Interviewer: The target is shikimate kinase, with this sequence: MKVGAEVRRRGNREDGRQVMARLKKTVVMVGMMGAGKTAVGSALARGLNVPFLDSDEEIERAANRTIAEIFARDGEPFFREKESQVLARLLRGSPCVLSTGGGAFMAEGNRRMIREQGVSVWLKADLDVLWHRVRHKATRPLLRTPNPRETLRALLEARDPVYAQADLAVESGEGTVEQMAVRVREALATRPDVLETDE

The starting binder is: MRKVLNRKEMLQMFYFLFDAMQYIYDYAVKEGNEKYASQIAELYTELMKVLERILSGKEKTGEALYEIQDKIDEVVRSN

Backbone model:
Amino acid sequence: MKVGAEVRRRGNREDGRQVMARLKKTVVMVGMMGAGKTAVGSALARGLNVPFLDSDEEIERAANRTIAEIFARDGEPFFREKESQVLARLLRGSPCVLSTGGGAFMAEGNRRMIREQGVSVWLKADLDVLWHRVRHKATRPLLRTPNPRETLRALLEARDPVYAQADLAVESGEGTVEQMAVRVREALATRPDVLETDE
Amino acid sequence: MRKVLNRKEMLQMFYFLFDAMQYIYDYAVKEGNEKYASQIAELYTELMKVLERILSGKEKTGEALYEIQDKIDEVVRSN
């Protein structure tokens, strides 16, 4: 008798039985540099069959200039106003996964918009994880400080209380990008208003 | 006359300055403008010292943040 060891088609959205989930609200990835926002966010978007967007790129598109040009020509207050406007537009649009620049979540008005119209997911990483990833990157201003690991610690401590205000938190650790995306999806599944599963 | 900032407001301003300098630094490096990148890196170091003062309670009004903002503006204008 032939054994059923042959792999059958699995987990395919084109298979009606495998319509896995539908994203109802935009997911905003927040967290420290080195936490994996872009990689994990991109993998999450693929798994949910929604776009992955970068808010900085969307700001540059809307302003028709680079962020550096925006700062040099128009200043930070203008950049922050444009940032909030772009965020509001993206939150009203079709659901996607959004990676934000480090400062977007620091503004209380932006946090409120995300909480009301989307969902924020904090990719939480401890100092050791962040340091390992950051220290192997190209030259960074952080590495020019007298004690770069302690500088990273101080920055982490300053930002964690704000990131902790995110709607959901997922540990960023030793696992693969794909494993982390699964953990984020599992966290989203605890929110039926955000992620509709099986129906 | 500049507003005296409480601790929460100082951290907010710190975050905004930190992000601005990161963007400018990345741009300067991409353009191969080492002078510009070096100037921003020096201000980055100063900003981190101010952060330590905020966290330890030694920074009372946020004046040091306004001084860094002024220096950033000057560096940007000169490049």
């Amino acid at each position: 008798m032939k054994v059923g060891a042959e792999v059958r088609r699995r987990g395919n959205r084109e298979d009606g039985r495998q319509v896995m989930a539908r994203l109802k609200k935009t997911v905003v990835m927040v967290g420290m540099m080195g936490a994996g926002k872009t990689a994990v966010g991109s993998a999450l978007a693929r798994g949910l069959n929604v776009p992955f967007l970068d808010s900085d790129e969307e700001i540059e598109r809307a302003a028709n200039r680079t962020i550096a040009e925006i700062f040099a020509r128009d200043g930070e207050p203008f950049f922050r106003e444009k940032e909030s406007q772009v965020l509001a537009r993206l939150l009203r649009g079709s659901p996607c996964v959004l990676s934000t620049g480090g400062g977007a979540f620091m503004a209380e008005g932006n946090r409120r918009m995300i909480r009301e119209q989307g969902v924020s997911v904090w990719l939480k990483a401890d100092l050791d994880v962040l340091w390992h990833r950051v220290r192997h990157k190209a030259t960074r201003p952080l590495l020019r400080t007298p004690n770069p690991r302690e500088t990273l610690r101080a920055l982490l401590e300053a930002r964690d209380p704000v990131y902790a205000q995110a709607d959901l938190a997922v540990e960023s650790g030793e696992g693969t990008v794909e494993q982390m995306a699964v953990r984020v999806r599992e966290a989203l599944a605890t929110r039926p208003d955000v992620l509709e599963t099986d129906e | 006359m500049r507003k005296v900032l409480n601790r929460k407001e100082m951290l907010q301003m710190f975050y905004f300055l930190f992000d601005a300098m990161q963007y400018i630094y990345d741009y300067a490096v991409k353009e191969g403008n080492e002078k510009y990148a070096s100037q921003i890196a020096e201000l980055y170091t100063e900003l981190m010292k101010v952060l330590e003062r905020i966290l330890s309670g030694k920074e009372k009004t946020g004046e040091a943040l306004y001084e860094i903002q002024d220096k950033i503006d000057e560096v940007v204008r000169s490049n």

Designer: Every structure and outcome here is a computed prediction, and none is measured.

Interviewer: How does the binder fare with p.Phe16Asn, in its first helix?

Designer: It ranks better, and this variant becomes the working design. Phe16 lies against the target's Glu76, Arg80 and Ala107, with a backbone hydrogen bond to Arg80, whereas Asn16 only grazes Glu76 and Arg80. A small polar side chain may suit this charged patch more than a bulky ring does.

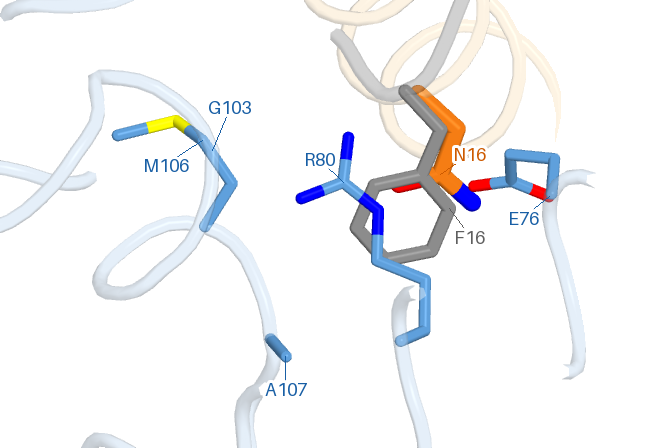
The p.Phe16Asn swap, with the old side chain gray, the new one orange and target residues, including Glu76, Arg80 and Ala107, blue. Here and below, any dashes link polar atoms that lie close in one sampled model; the text follows the consensus of the predictions, so the two can differ.

Interviewer: What about p.Glu34Tyr, in the second helix?

Designer: That ranks worse than the working design, so Glu34 stays. The glutamate just brushes the target's Arg144, and tyrosine finds no lasting partner. Losing a negative charge near that arginine could matter, but so faint a contact explains little.

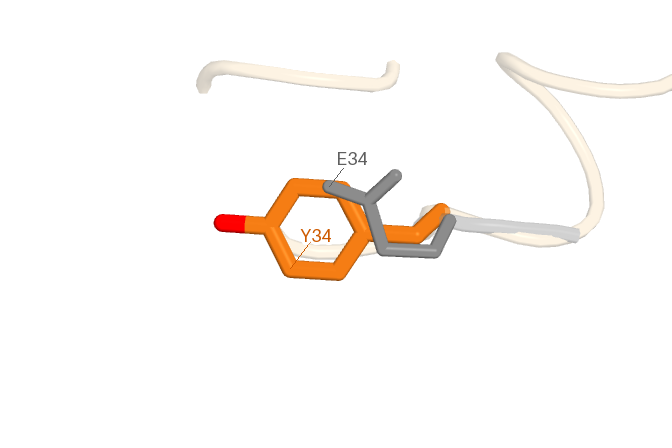
The p.Glu34Tyr swap, with the old binder laid onto the new pose and no target residue near enough to draw.

Interviewer: Back in the first helix, what does p.Asp19Tyr do?

Designer: The variant ranks worse and is dropped. Asp19 forms a salt bridge with the target's Arg159 and a hydrogen bond to the backbone of its Gly103. Tyrosine rests against target Pro141 instead, the pose shifts, and the binder's Tyr15 loses its hydrogen bond to target Ala158. The site appears to need a compact acid.

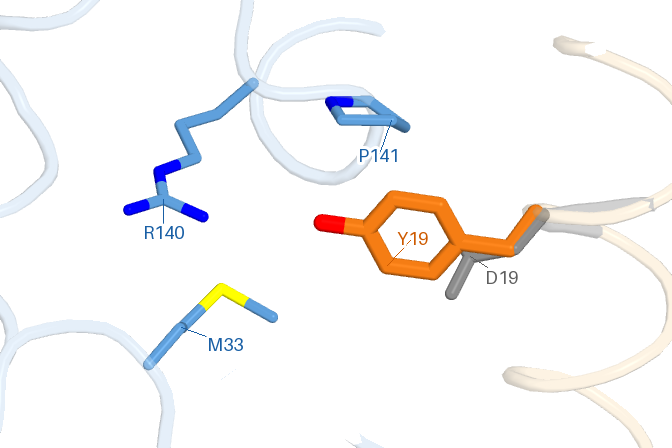
The p.Asp19Tyr swap near target Met33, Arg140 and Pro141, with the old binder laid onto the new pose.

Interviewer: And p.Tyr25Leu, further along that helix?

Designer: It ranks worse, so Tyr25 remains. Tyrosine lies against the target's Pro141 and Arg144 and hydrogen bonds to the arginine. Leucine keeps only the proline contact, and the binder's Met48 and Leu51 also lose touch with target Leu155. Presumably leucine is too short to span the patch.

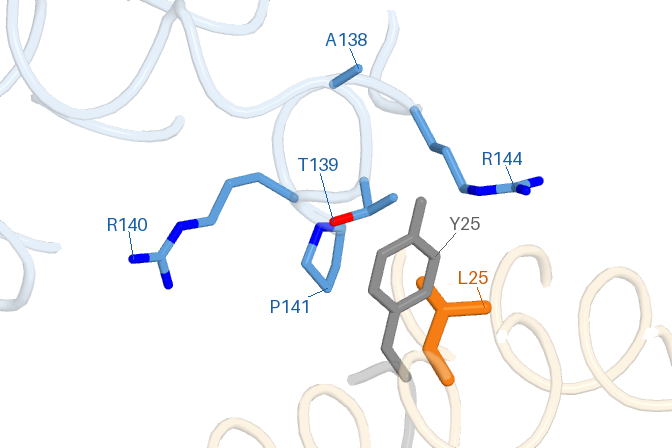
The p.Tyr25Leu swap beside target Thr139, Arg140, Pro141 and Arg144.

Interviewer: How does p.Tyr15Val compare, also in the first helix?

Designer: Worse than the working design, which keeps Tyr15. That ring touches the target's Met106, Ala158, Arg159 and Val162, and the residue hydrogen bonds to the Ala158 backbone. Valine reaches only Met106 and Arg159. Both the smaller surface and the missing bond could contribute, and this swap cannot separate them.

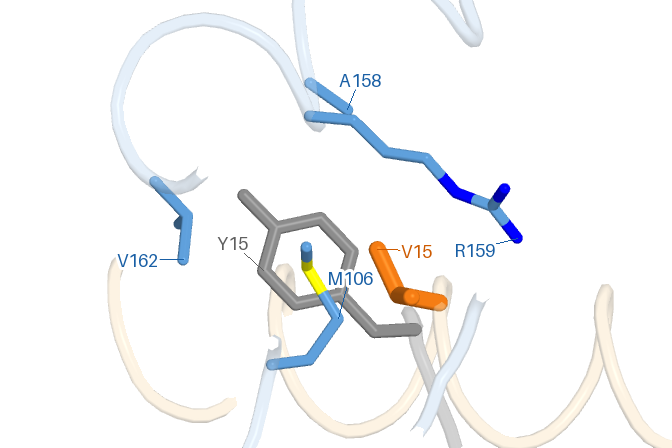
The p.Tyr15Val swap among target Met106, Ala158, Arg159 and Val162.

Interviewer: What happens with p.Tyr25Glu?

Designer: This variant ranks worse and is set aside. Glutamate gives up tyrosine's contacts with target Pro141 and Arg144, and merely skims Arg140. An acid might seem a natural partner for those arginines, but no salt bridge appears. Taken with leucine, this suggests the position favors a broad aromatic side chain.

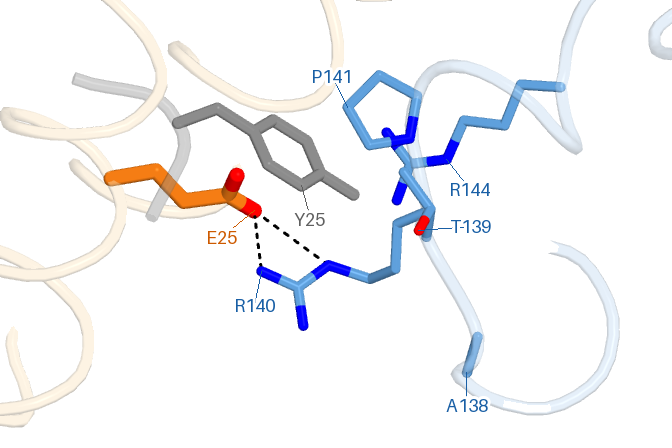
The p.Tyr25Glu swap with target Arg140, Pro141 and Arg144.

Interviewer: Where does p.Ser38Asp, in the second helix, rank?

Designer: Far better, and it joins the working design. Serine's hydrogen bond to the target's Arg144 becomes a salt bridge. Aspartate is still short, but brings a full negative charge to a position already facing the arginine, which plausibly accounts for the large gain. Elsewhere, the binder's Asp19 now sits near the like-charged target Glu83.

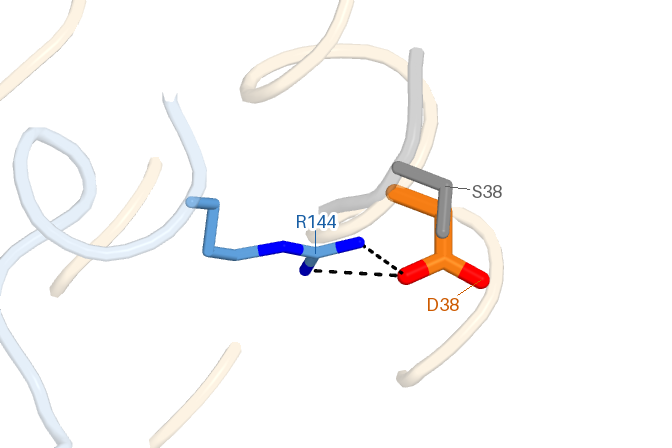
The p.Ser38Asp swap next to target Arg144.

Interviewer: What about p.Glu52Val, later in that helix?

Designer: The ranking is about the same, and Glu52 stays. Glutamate has mixed surroundings, forming a salt bridge with the target's Arg153 while lying close to its negative Glu150. Valine loses both and only grazes target Ala154. Removing an attraction and a repulsion together may roughly cancel out.

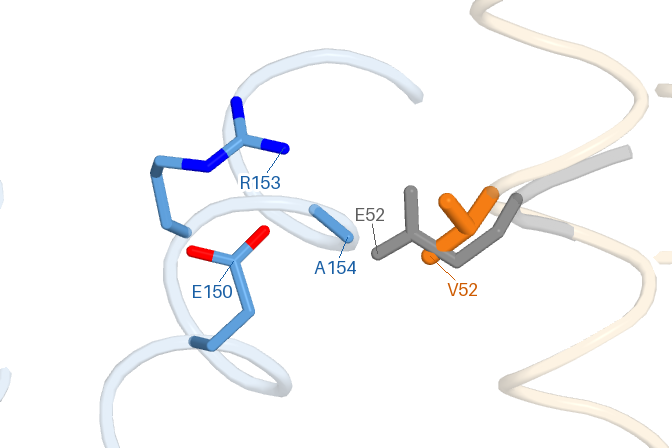
The p.Glu52Val swap near target Glu150, Arg153 and Ala154.

Interviewer: Suppose p.Met48Ile and p.Glu52Lys come together in the second helix?

Designer: The pair ranks better, and both are carried forward. Ile48 touches the target's Thr151 and Leu155, as methionine does, but with a less flexible side chain. Lys52 trades the salt bridge to target Arg153 for one to Glu150, turning a likely repulsion into an attraction. That is an appealing explanation, though neither swap can be credited separately.

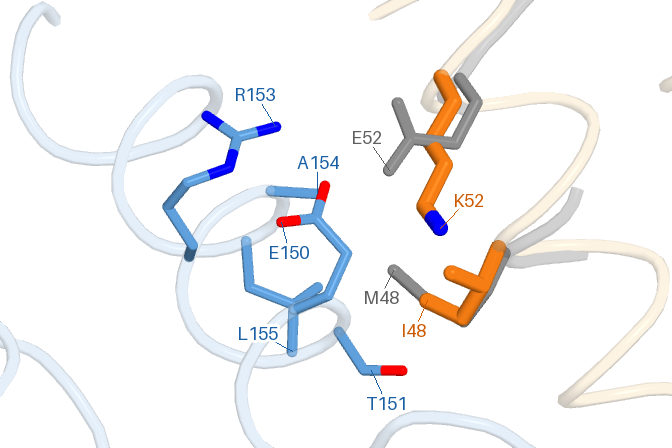
The p.Met48Ile and p.Glu52Lys swaps with target Glu150, Thr151, Arg153 and Leu155.

Interviewer: How does p.Ala41Tyr fare, in the same helix?

Designer: It ranks far worse, so alanine is retained. Ala41 sits against the target's Arg144, and tyrosine keeps that contact while adding a hydrogen bond to the arginine's backbone. However, binder Tyr25, Thr45 and Ile48 lose their packing against target Arg144, Pro146 and Leu155, respectively. The large ring probably wedges apart surfaces that otherwise fit closely.

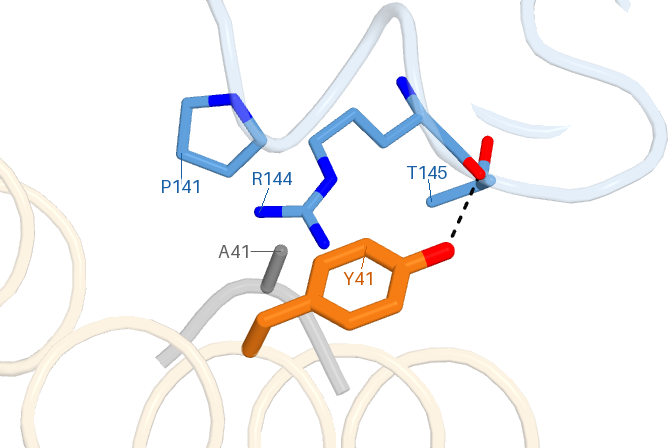
The p.Ala41Tyr swap beside target Pro141, Arg144 and Thr145.

Interviewer: And p.Gln22Phe, in the first helix?

Designer: That variant ranks far worse and is discarded. Gln22 rests against the target's Pro141, while phenylalanine makes only glancing contact with Arg140 and Pro141. The binder's Asp19 also loses its packing against target Gly103. A rigid ring may fit poorly here, although these modest changes do not fully explain so large a drop.

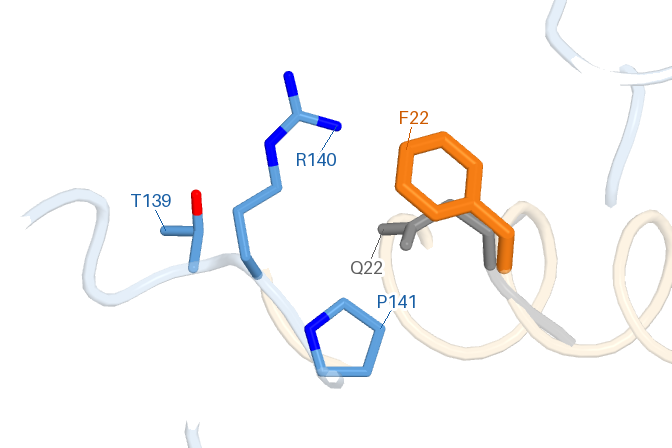
The p.Gln22Phe swap near target Thr139, Arg140 and Pro141.

Interviewer: What comes of p.Tyr15Phe in the first helix with p.Thr45Lys in the second?

Designer: They rank about level with the working design, and neither is adopted. Phe15 loses the hydrogen bond to target Ala158 but still touches Met106, Ala158 and Val162, along with Arg159. At binder position 45, contact moves from target Pro146 to Thr145. Set beside valine, this hints that the ring at position 15 matters more than its hydroxyl, though the paired swaps could offset each other.

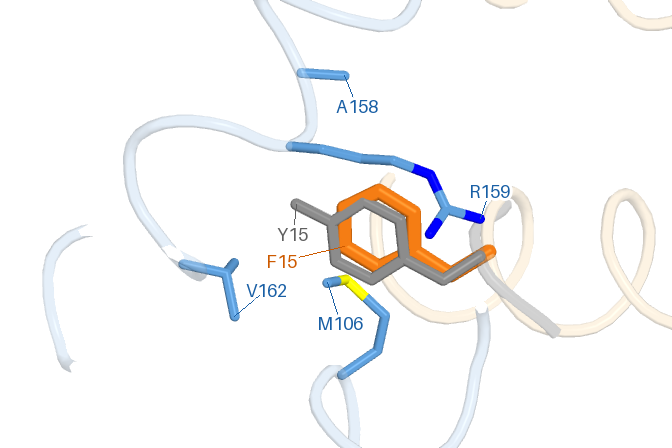
The p.Tyr15Phe swap among target Met106, Ala158, Arg159 and Val162.

Interviewer: What does p.Leu51Tyr do in the second helix?

Designer: It ranks far worse, leaving Leu51 in place. Leucine nestles against the target's Ala154, Leu155 and Ala158. Tyrosine keeps the alanines but loses Leu155, and the binder's nearby Leu55 loses contact with target Ala154 and Glu157. This nonpolar helix face seems to accommodate leucine more easily than a long ring with a polar tip.

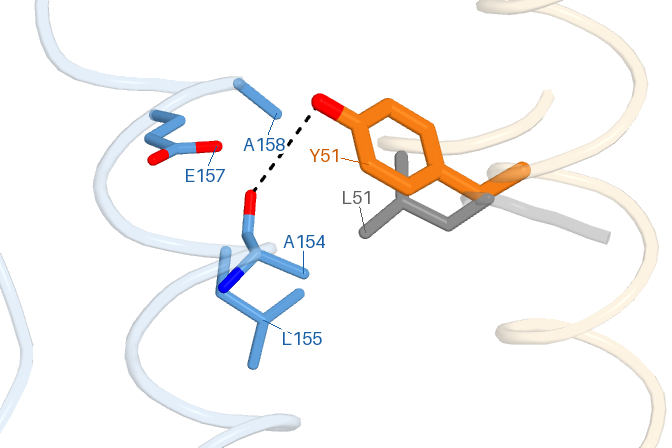
The p.Leu51Tyr swap with target Ala154, Leu155, Glu157 and Ala158.

Interviewer: How about p.Phe18Asp, in the first helix?

Designer: This one ranks better and enters the working design. Phenylalanine's nonpolar contacts with the target's Met33 and Leu155 give way to a salt bridge with Arg159. Binder Tyr25 gains contact with target Thr139 and Arg140, and binder Val29 with Thr139, while binder Lys8 loses its salt bridge to target Glu108. The new charge pair and added loop contacts apparently outweigh the losses.

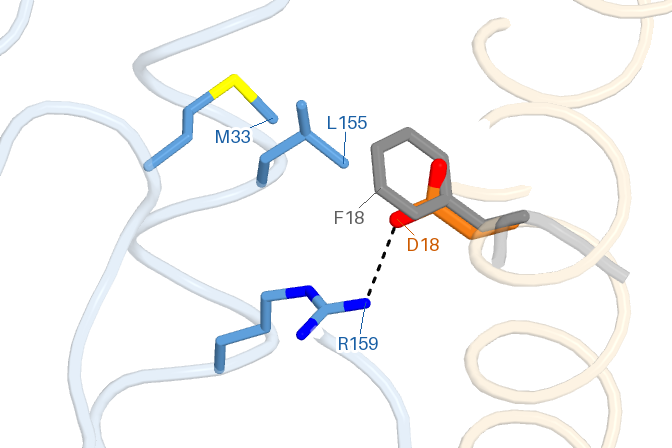
The p.Phe18Asp swap beside target Met33, Leu155 and Arg159.

Interviewer: Where does p.Tyr25Trp land?

Designer: Roughly even with the working design, so tyrosine stays. Tryptophan keeps contact with the target's Arg140, Pro141 and Arg144, but loses Thr139 and the hydrogen bond to Arg144. Binder Asp19 and Gln22 gain hydrogen bonds to the target backbone, which may compensate. Either ring seems able to cover this patch, unlike leucine or glutamate.

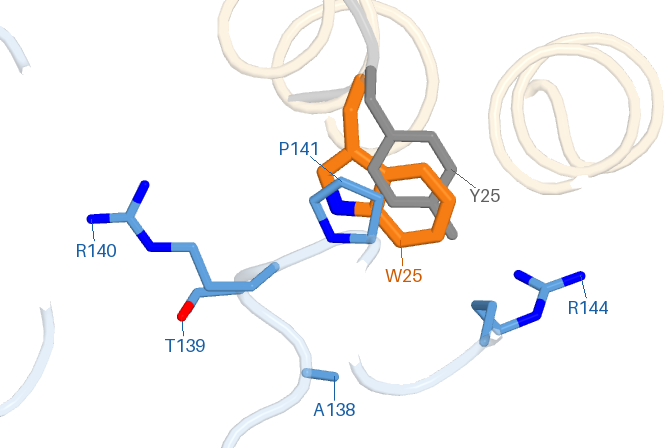
The p.Tyr25Trp swap near target Thr139, Arg140, Pro141 and Arg144.

Interviewer: What about p.Asn16Asp together with p.Lys52Ile?

Designer: The ranking hardly moves, and neither is kept. Like asparagine, Asp16 touches the target's Glu76, now with a like charge, and it adds a salt bridge and a backbone hydrogen bond to target Arg80. Ile52 gives up lysine's salt bridge with target Glu150 and just brushes Ala154. Gains and losses may balance, or both swaps may matter little.

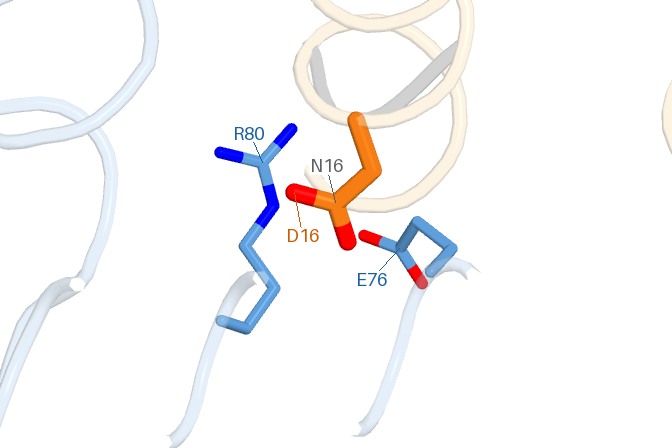
The p.Asn16Asp swap with target Glu76 and Arg80.

Interviewer: And p.Gln12Met in the first helix with p.Ala37Glu in the second?

Designer: That variant ranks about the same, leaving the working design unchanged. Gln12 only skims the target's Met106, whereas methionine settles against Met106 and Ala107. Binder position 37 scarcely reaches target Arg144 as either alanine or glutamate. The binder's Lys8 regains its salt bridge with target Glu108, yet the added contacts bring no evident benefit.

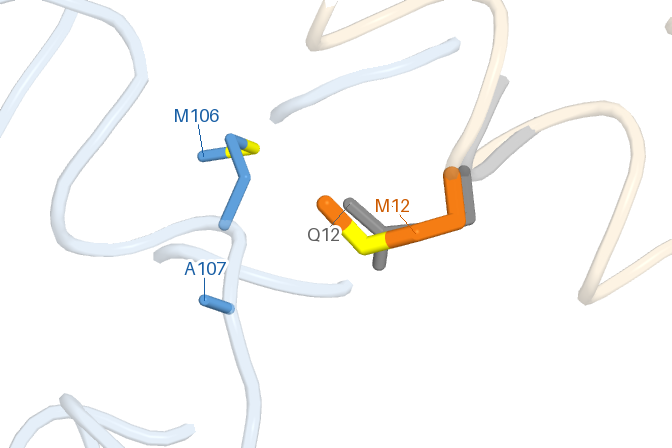
The p.Gln12Met swap beside target Met106 and Ala107.

Interviewer: Which design ranks best overall?

Designer: The one carrying p.Phe16Asn, p.Phe18Asp, p.Ser38Asp, p.Met48Ile and p.Glu52Lys. It ranks far better than the start, and its interface is predicted with confidence. Its sequence is: MRKVLNRKEMLQMFYNLDDAMQYIYDYAVKEGNEKYADQIAELYTELIKVLKRILSGKEKTGEALYEIQDKIDEVVRSN

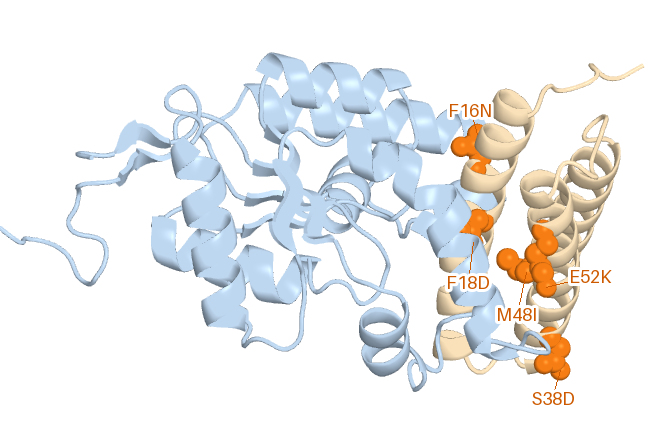
The whole final complex, with the target pale blue, the binder pale orange and side chains that differ from the start as orange spheres.

Interviewer: What does this target want from a binder?

Designer: The predictions favor short acids facing the target's arginines: binder Asp38 at Arg144, Asp18 at Arg159, and Asp19 at Arg80 and the Gly103 backbone. Placement seems essential, since glutamate at binder position 25 or 37 forms no salt bridge.

They also favor aromatic rings at binder positions 15 and 25, against target Met106 and Pro141 respectively, and a small polar residue at 16. The binder's Tyr23 hydrogen bonds to target Asp56 and lies against Ile67, Phe71 and Phe79, though no variant tests it. In the binder's second helix, Ile48, Leu51 and Leu55 supply aliphatic contacts around target Ala154 and Leu155, while Lys52 pairs with target Glu150. The support for Ile48 and Lys52 comes only as a pair.

The predictions argue against shrinking the rings at binder positions 15 and 25, replacing Glu34 with tyrosine, or putting bulky aromatics at 19, 22, 41 and 51, where the modelled interface does better with aspartate, glutamine, alanine and leucine, respectively.